Q: What surface does this 64-residue minibinder cover on its target, a permuted papain-like amidase of the YaeF/YiiX (C92) family from the FCB group?

The target sequence is: MLNSCTNEQEEYSFKEGDLFFQDLDCGPFCEAIEKVTQGYLGSNLSHVGVLIRHENSWKILEAGGEGVRLTAVDTFLNRSFDRNGKPKVLVGRMENIDQRMLKTAKTIGISLVGKPYDDFFDIENEAFYCSELIYESFRDQAGNPLFELKPMTFKDPETNSFFPIWEDYFADLKMEIPEGSPGLNPGAMSTASSVQIVYQFGEPSGLGRGK

The starting binder is: MDEEFEEELKRKFSLKQLPRILAAAEGSSLEEIREYMEEKYPDMEFGDEFYDRLREYVKDFFSQ

A: It covers a target helix running from Arg100 to Leu112, a largely acidic region from Asp122 to Glu136, and a loop around Arg139 and Gln141. The binder meets these with its second helix, the following loop and its fourth helix. All structures and outcomes here are computed predictions, with no laboratory measurement behind them.

Q: What does the replacement F62M do?

A: It is predicted to weaken binding. In the binder's fourth helix, Phe62 rests against the target's Thr104, Thr107 and Ile108. Methionine keeps the threonines but loses Ile108, suggesting that a broad ring covers this patch better. The starting sequence remains the working design.

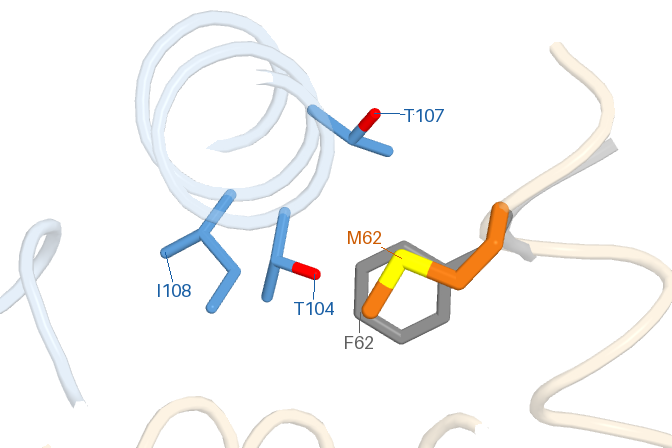
F62M beside target Thr104, Thr107 and Ile108, with the old side chain gray, the new one orange and target residues blue. These views use one predicted model apiece and draw its polar contacts as dashes; the text counts only contacts that most of the models share.

Q: What about A24Q, in the second helix?

A: This candidate underperforms in silico. The binder's Ala24 only grazes the target's Gln141, Ala142 and Gly143. Glutamine cannot be placed reliably, so the cause is uncertain, though room may be limited.

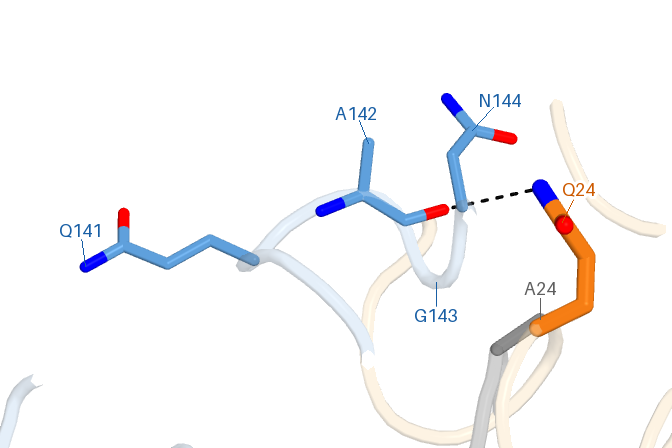
A24Q with target Gln141, Ala142, Gly143 and Asn144.

Q: How does S28N fare in the loop after that helix?

A: Predicted affinity is higher, and the replacement enters the working design. The binder's Ser28 hydrogen-bonds to the target's Gln141. Asparagine keeps that interaction and also bonds to the same residue's backbone, probably because its amide reaches farther and can both donate and accept hydrogen bonds.

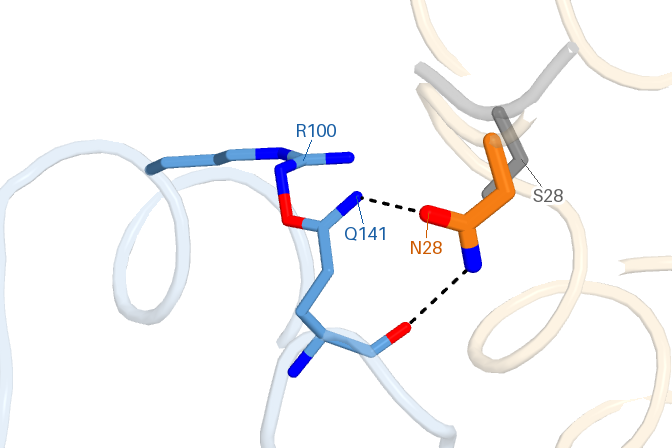
S28N with target Arg100 and Gln141.

Q: And E38Q, in the third helix?

A: It is predicted to be harmless but brings no gain, so it is not kept. Neither side chain has a steady contact with the target. Elsewhere, the backbone of binder Glu26 loses a hydrogen bond to target Arg100, at no evident cost.

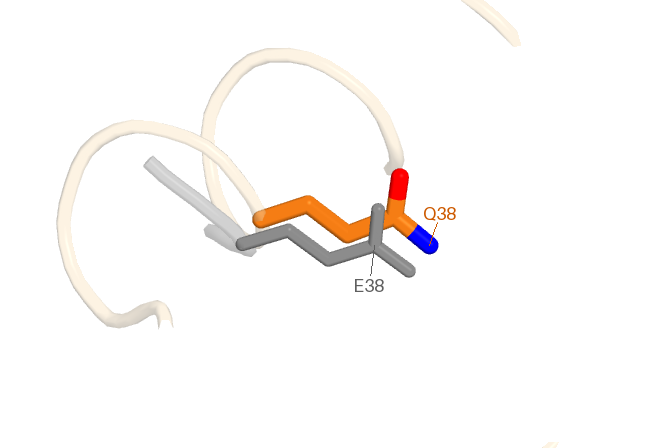
E38Q, with no target residue near enough to draw.

Q: What happens with L15K?

A: It is predicted to destabilize the complex severely. Leu15, in the binder's second helix, nestles against the target's Lys115, Glu126 and Phe128. Lysine still touches Glu126 and bonds to it through the binder backbone, but loses Phe128 and brings a positive charge close to Lys115. Repulsion and lost nonpolar packing probably both contribute.

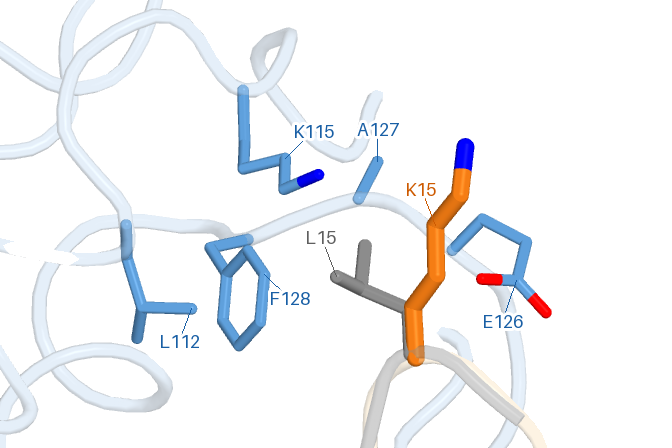
L15K among target Leu112, Lys115, Glu126, Ala127 and Phe128.

Q: Back at binder position 24, how does A24N do?

A: Predicted affinity is lower. Asparagine lies against target Ala142 and bonds to its backbone, where alanine hardly made contact. Elsewhere, binder Pro19, Glu26 and Phe62 gain contacts with target Ile108, Thr104 and Lys103, respectively, while the Glu26 backbone loses its bond to target Arg100. These mixed changes do not explain the decline, and alanine stays.

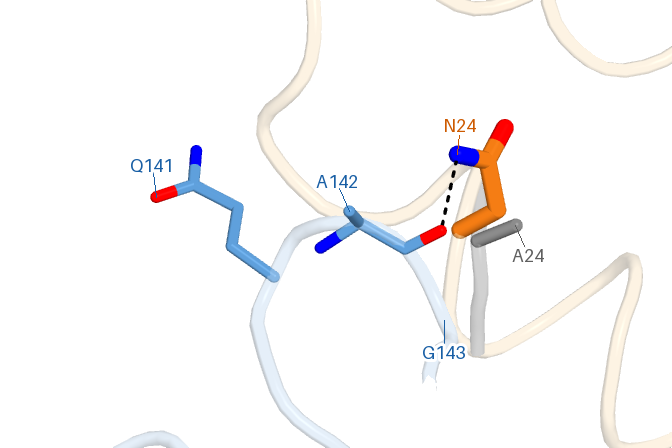
A24N with target Gln141, Ala142 and Gly143.

Q: What does G27E do in the loop?

A: It is predicted to be harmful. The binder's Gly27 brushes the target's Arg100 and Gln141, whereas glutamate bonds to Gln141 through its own backbone. Contacts elsewhere shift just as with A24N, again offering no clear explanation. The loop may need a backbone shape that glycine adopts more easily.

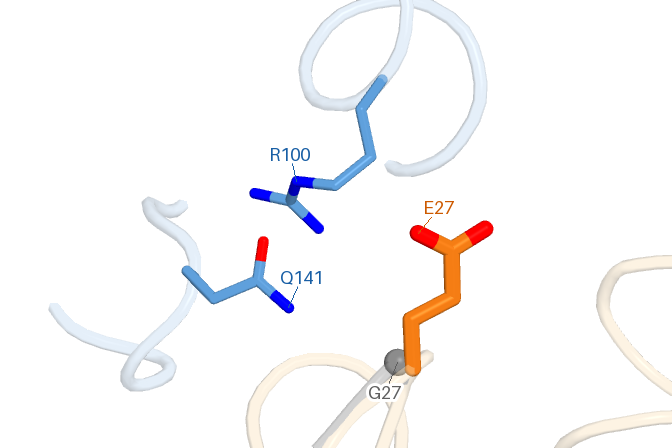
G27E with target Arg100 and Gln141.

Q: And S14D, just before the second helix?

A: This candidate underperforms by a wide margin in silico. The binder's Ser14 lightly touches target Glu126, while aspartate has no lasting contact. Binder Glu26 even gains a hydrogen bond to target Thr104, so the contacts do not account for the drop. A negative charge may be unwelcome beside this acidic target loop.

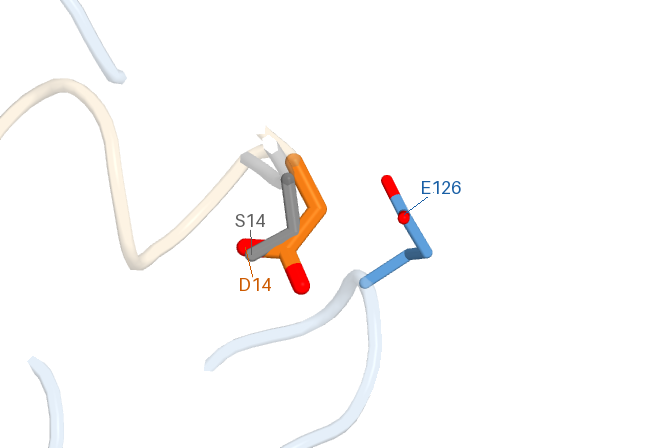
S14D near target Glu126.

Q: What comes of F61S, in the fourth helix?

A: Predicted affinity is much lower. In the working design, Phe61 lies against the target's Thr107 and Ser111, whereas serine's placement is uncertain. The likely cost is losing a large nonpolar surface that covers the target helix.

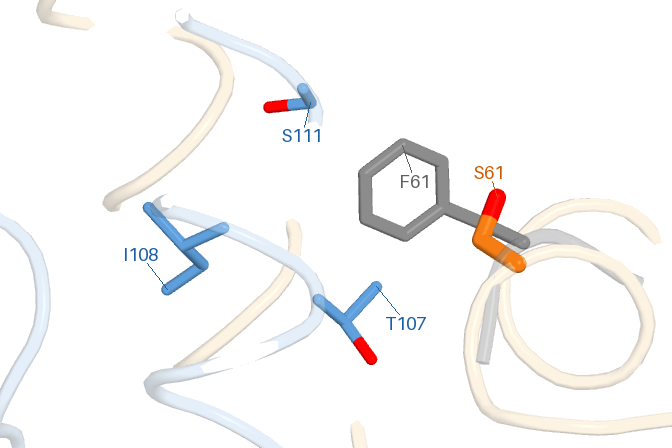
F61S with target Thr107, Ile108 and Ser111.

Q: How does N28T compare with the working design?

A: It is predicted to weaken binding, so the binder keeps Asn28. The hydrogen bonds to target Gln141 and its backbone disappear, leaving only a glancing touch. Threonine, like serine, is shorter than asparagine, which supports the idea that reach matters here.

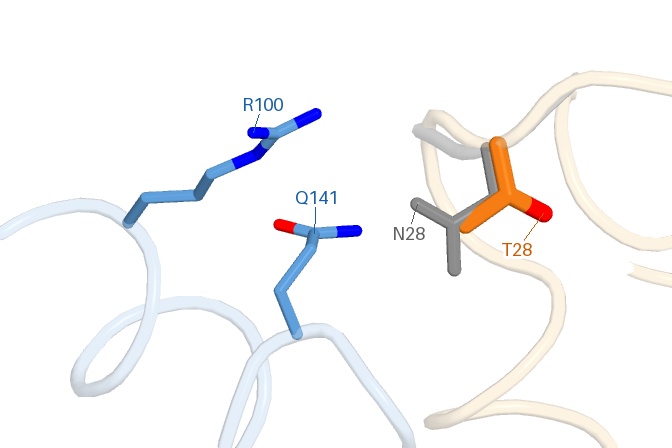
N28T with target Arg100 and Gln141.

Q: What about E26H, in the same loop?

A: It is predicted to stabilize the complex, and it joins Asn28 in the working design. The binder's Glu26 forms a salt bridge with target Arg100 and bonds to it through the binder backbone. Histidine gives up the salt bridge, keeps the backbone bond and adds another to target Gln141. It also leans on target Lys103 and hydrogen-bonds to target Thr104, while the backbone of binder Phe62 gains a bond to Lys103. This closer fit to the helix seems to outweigh the charge pair.

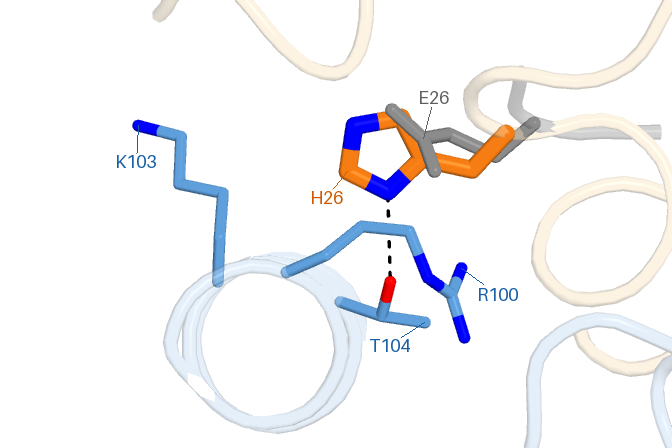
E26H with target Arg100, Lys103 and Thr104.

Q: What is the effect of D43G?

A: Predicted affinity is essentially unchanged, and the binder retains Asp43. Neither residue at this loop position engages the target steadily, which fits the neutral result.

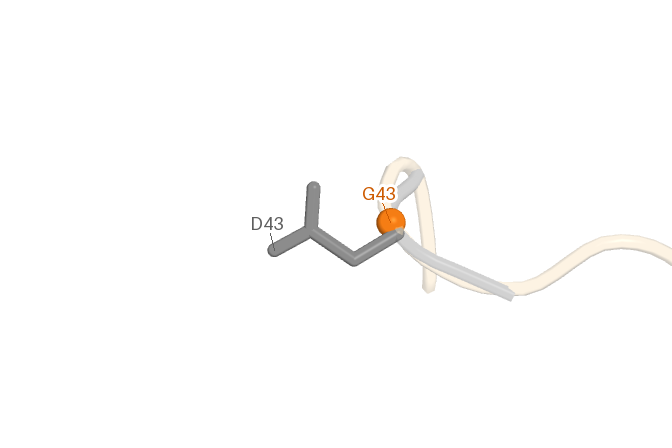
D43G, with no target residue close enough to show.

Q: How does F61M fare?

A: It is predicted to be very harmful. The binder's Phe61 now spans target Thr107, Ile108 and Ser111, but methionine reaches only Thr107. The backbone bond from binder Phe62 to target Lys103 also goes. Taken with the serine result, this suggests that the site needs the ring's shape as well as its nonpolar character.

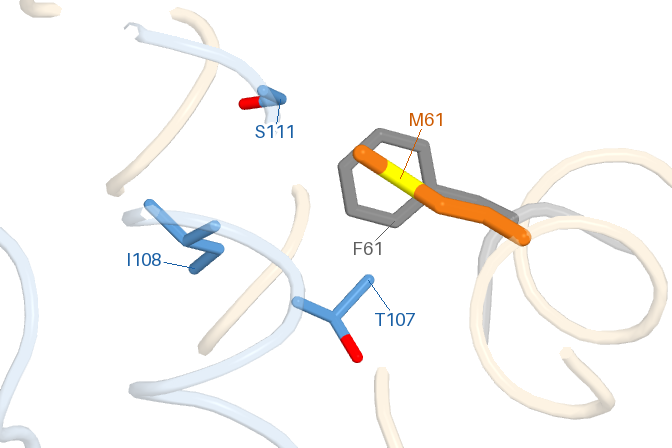
F61M with target Thr107, Ile108 and Ser111.

Q: And S63A, farther along that helix?

A: This candidate performs about as well as the working design in silico and is not carried forward. Neither serine nor alanine holds a contact with the target, so the hydroxyl appears dispensable.

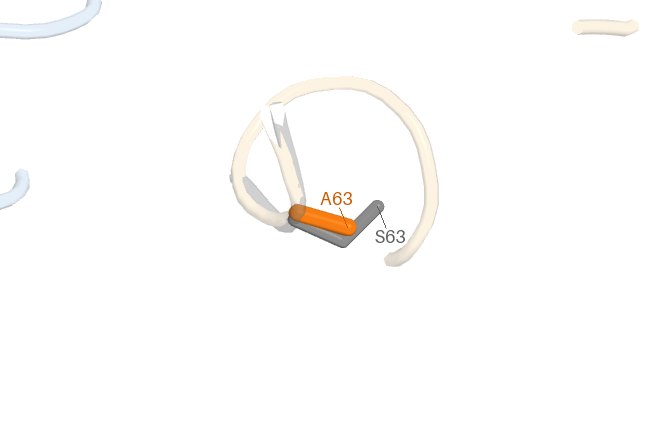
S63A, with no target residue within drawing range.

Q: What does P19L do in the second helix?

A: It is predicted to strengthen binding, and the working design takes it on. The binder's Pro19 only skims target Ile108, whereas leucine settles against the target's Ile108, Leu112 and Phe128. Binder Lys16 also gains contact with target Glu136. Leucine probably fills a nonpolar patch that proline leaves open, and it may suit the helix better too.

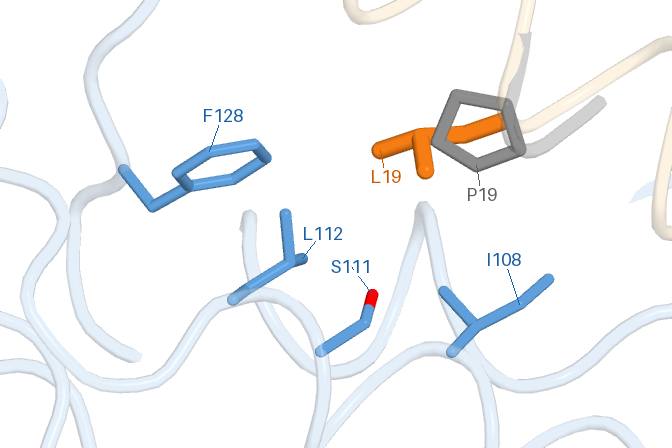
P19L among target Ile108, Ser111, Leu112 and Phe128.

Q: What happens with H26N?

A: It is predicted to be harmless, with no advantage, so the binder keeps His26. Asparagine preserves the hydrogen bond to target Thr104, and its backbone bonds to target Gln141 as well as Arg100. Histidine's packing against target Lys103 and Thr104 is lost, as are binder Leu19's contact with target Ile108 and binder Phe62's backbone bond to Lys103. A largely neutral side chain that bonds to Thr104 may be enough here.

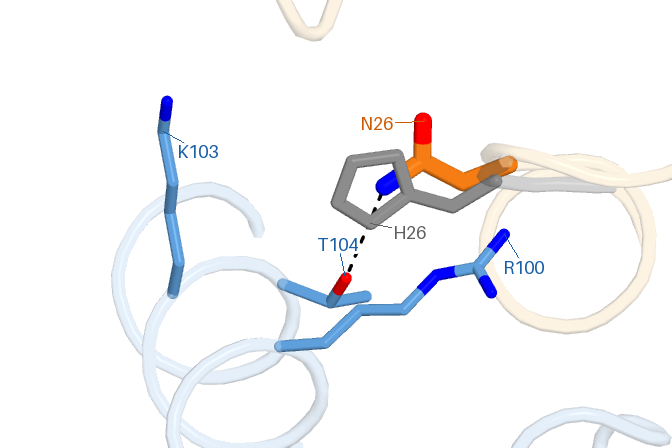
H26N with target Arg100, Lys103 and Thr104.

Q: Which design comes out best overall?

A: The one carrying S28N, E26H and P19L. It far outperforms the starting binder in silico, and its interface is predicted with confidence.

Its sequence is: MDEEFEEELKRKFSLKQLLRILAAAHGNSLEEIREYMEEKYPDMEFGDEFYDRLREYVKDFFSQ

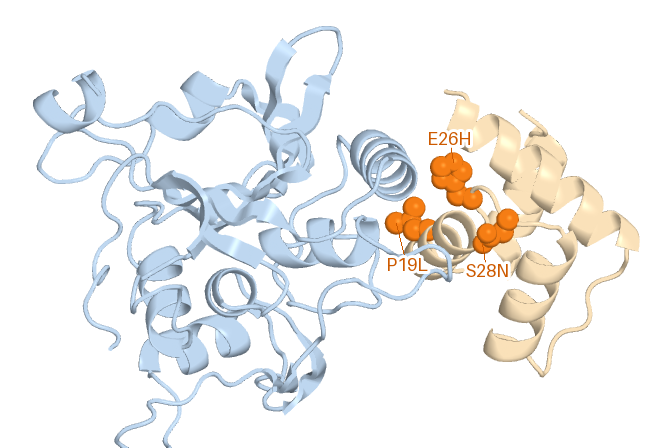
The whole final complex, with the target pale blue, the binder pale orange and the binder's changed side chains, Leu19, His26 and Asn28, as orange spheres.

Q: What does this target want from a binder?

A: The predictions favor nonpolar coverage of the target helix and nearby Phe128. Leucines at binder positions 15 and 19 both meet the target's Leu112 and Phe128, while phenylalanines at 61 and 62 cover its helix from Thr104 to Ser111.

Positive side chains face the acidic region. Binder Lys16 bonds to the target's loop backbone and pairs with its Glu132, and binder Arg20 pairs with target Glu124 and Glu136. Binder Ala23 rests on target Arg139. No candidate varies these positions, so their value is inferred from contacts alone.

In the binder loop, the predictions favor histidine or asparagine at 26 to bond with target Thr104, and asparagine at 28 to reach target Gln141. They prefer small residues at binder positions 24 and 27, alanine and glycine, over the larger ones tried. They argue against methionine at 62 and threonine at 28, and most strongly against aspartate at 14, lysine at 15 and giving up the aromatic ring at 61.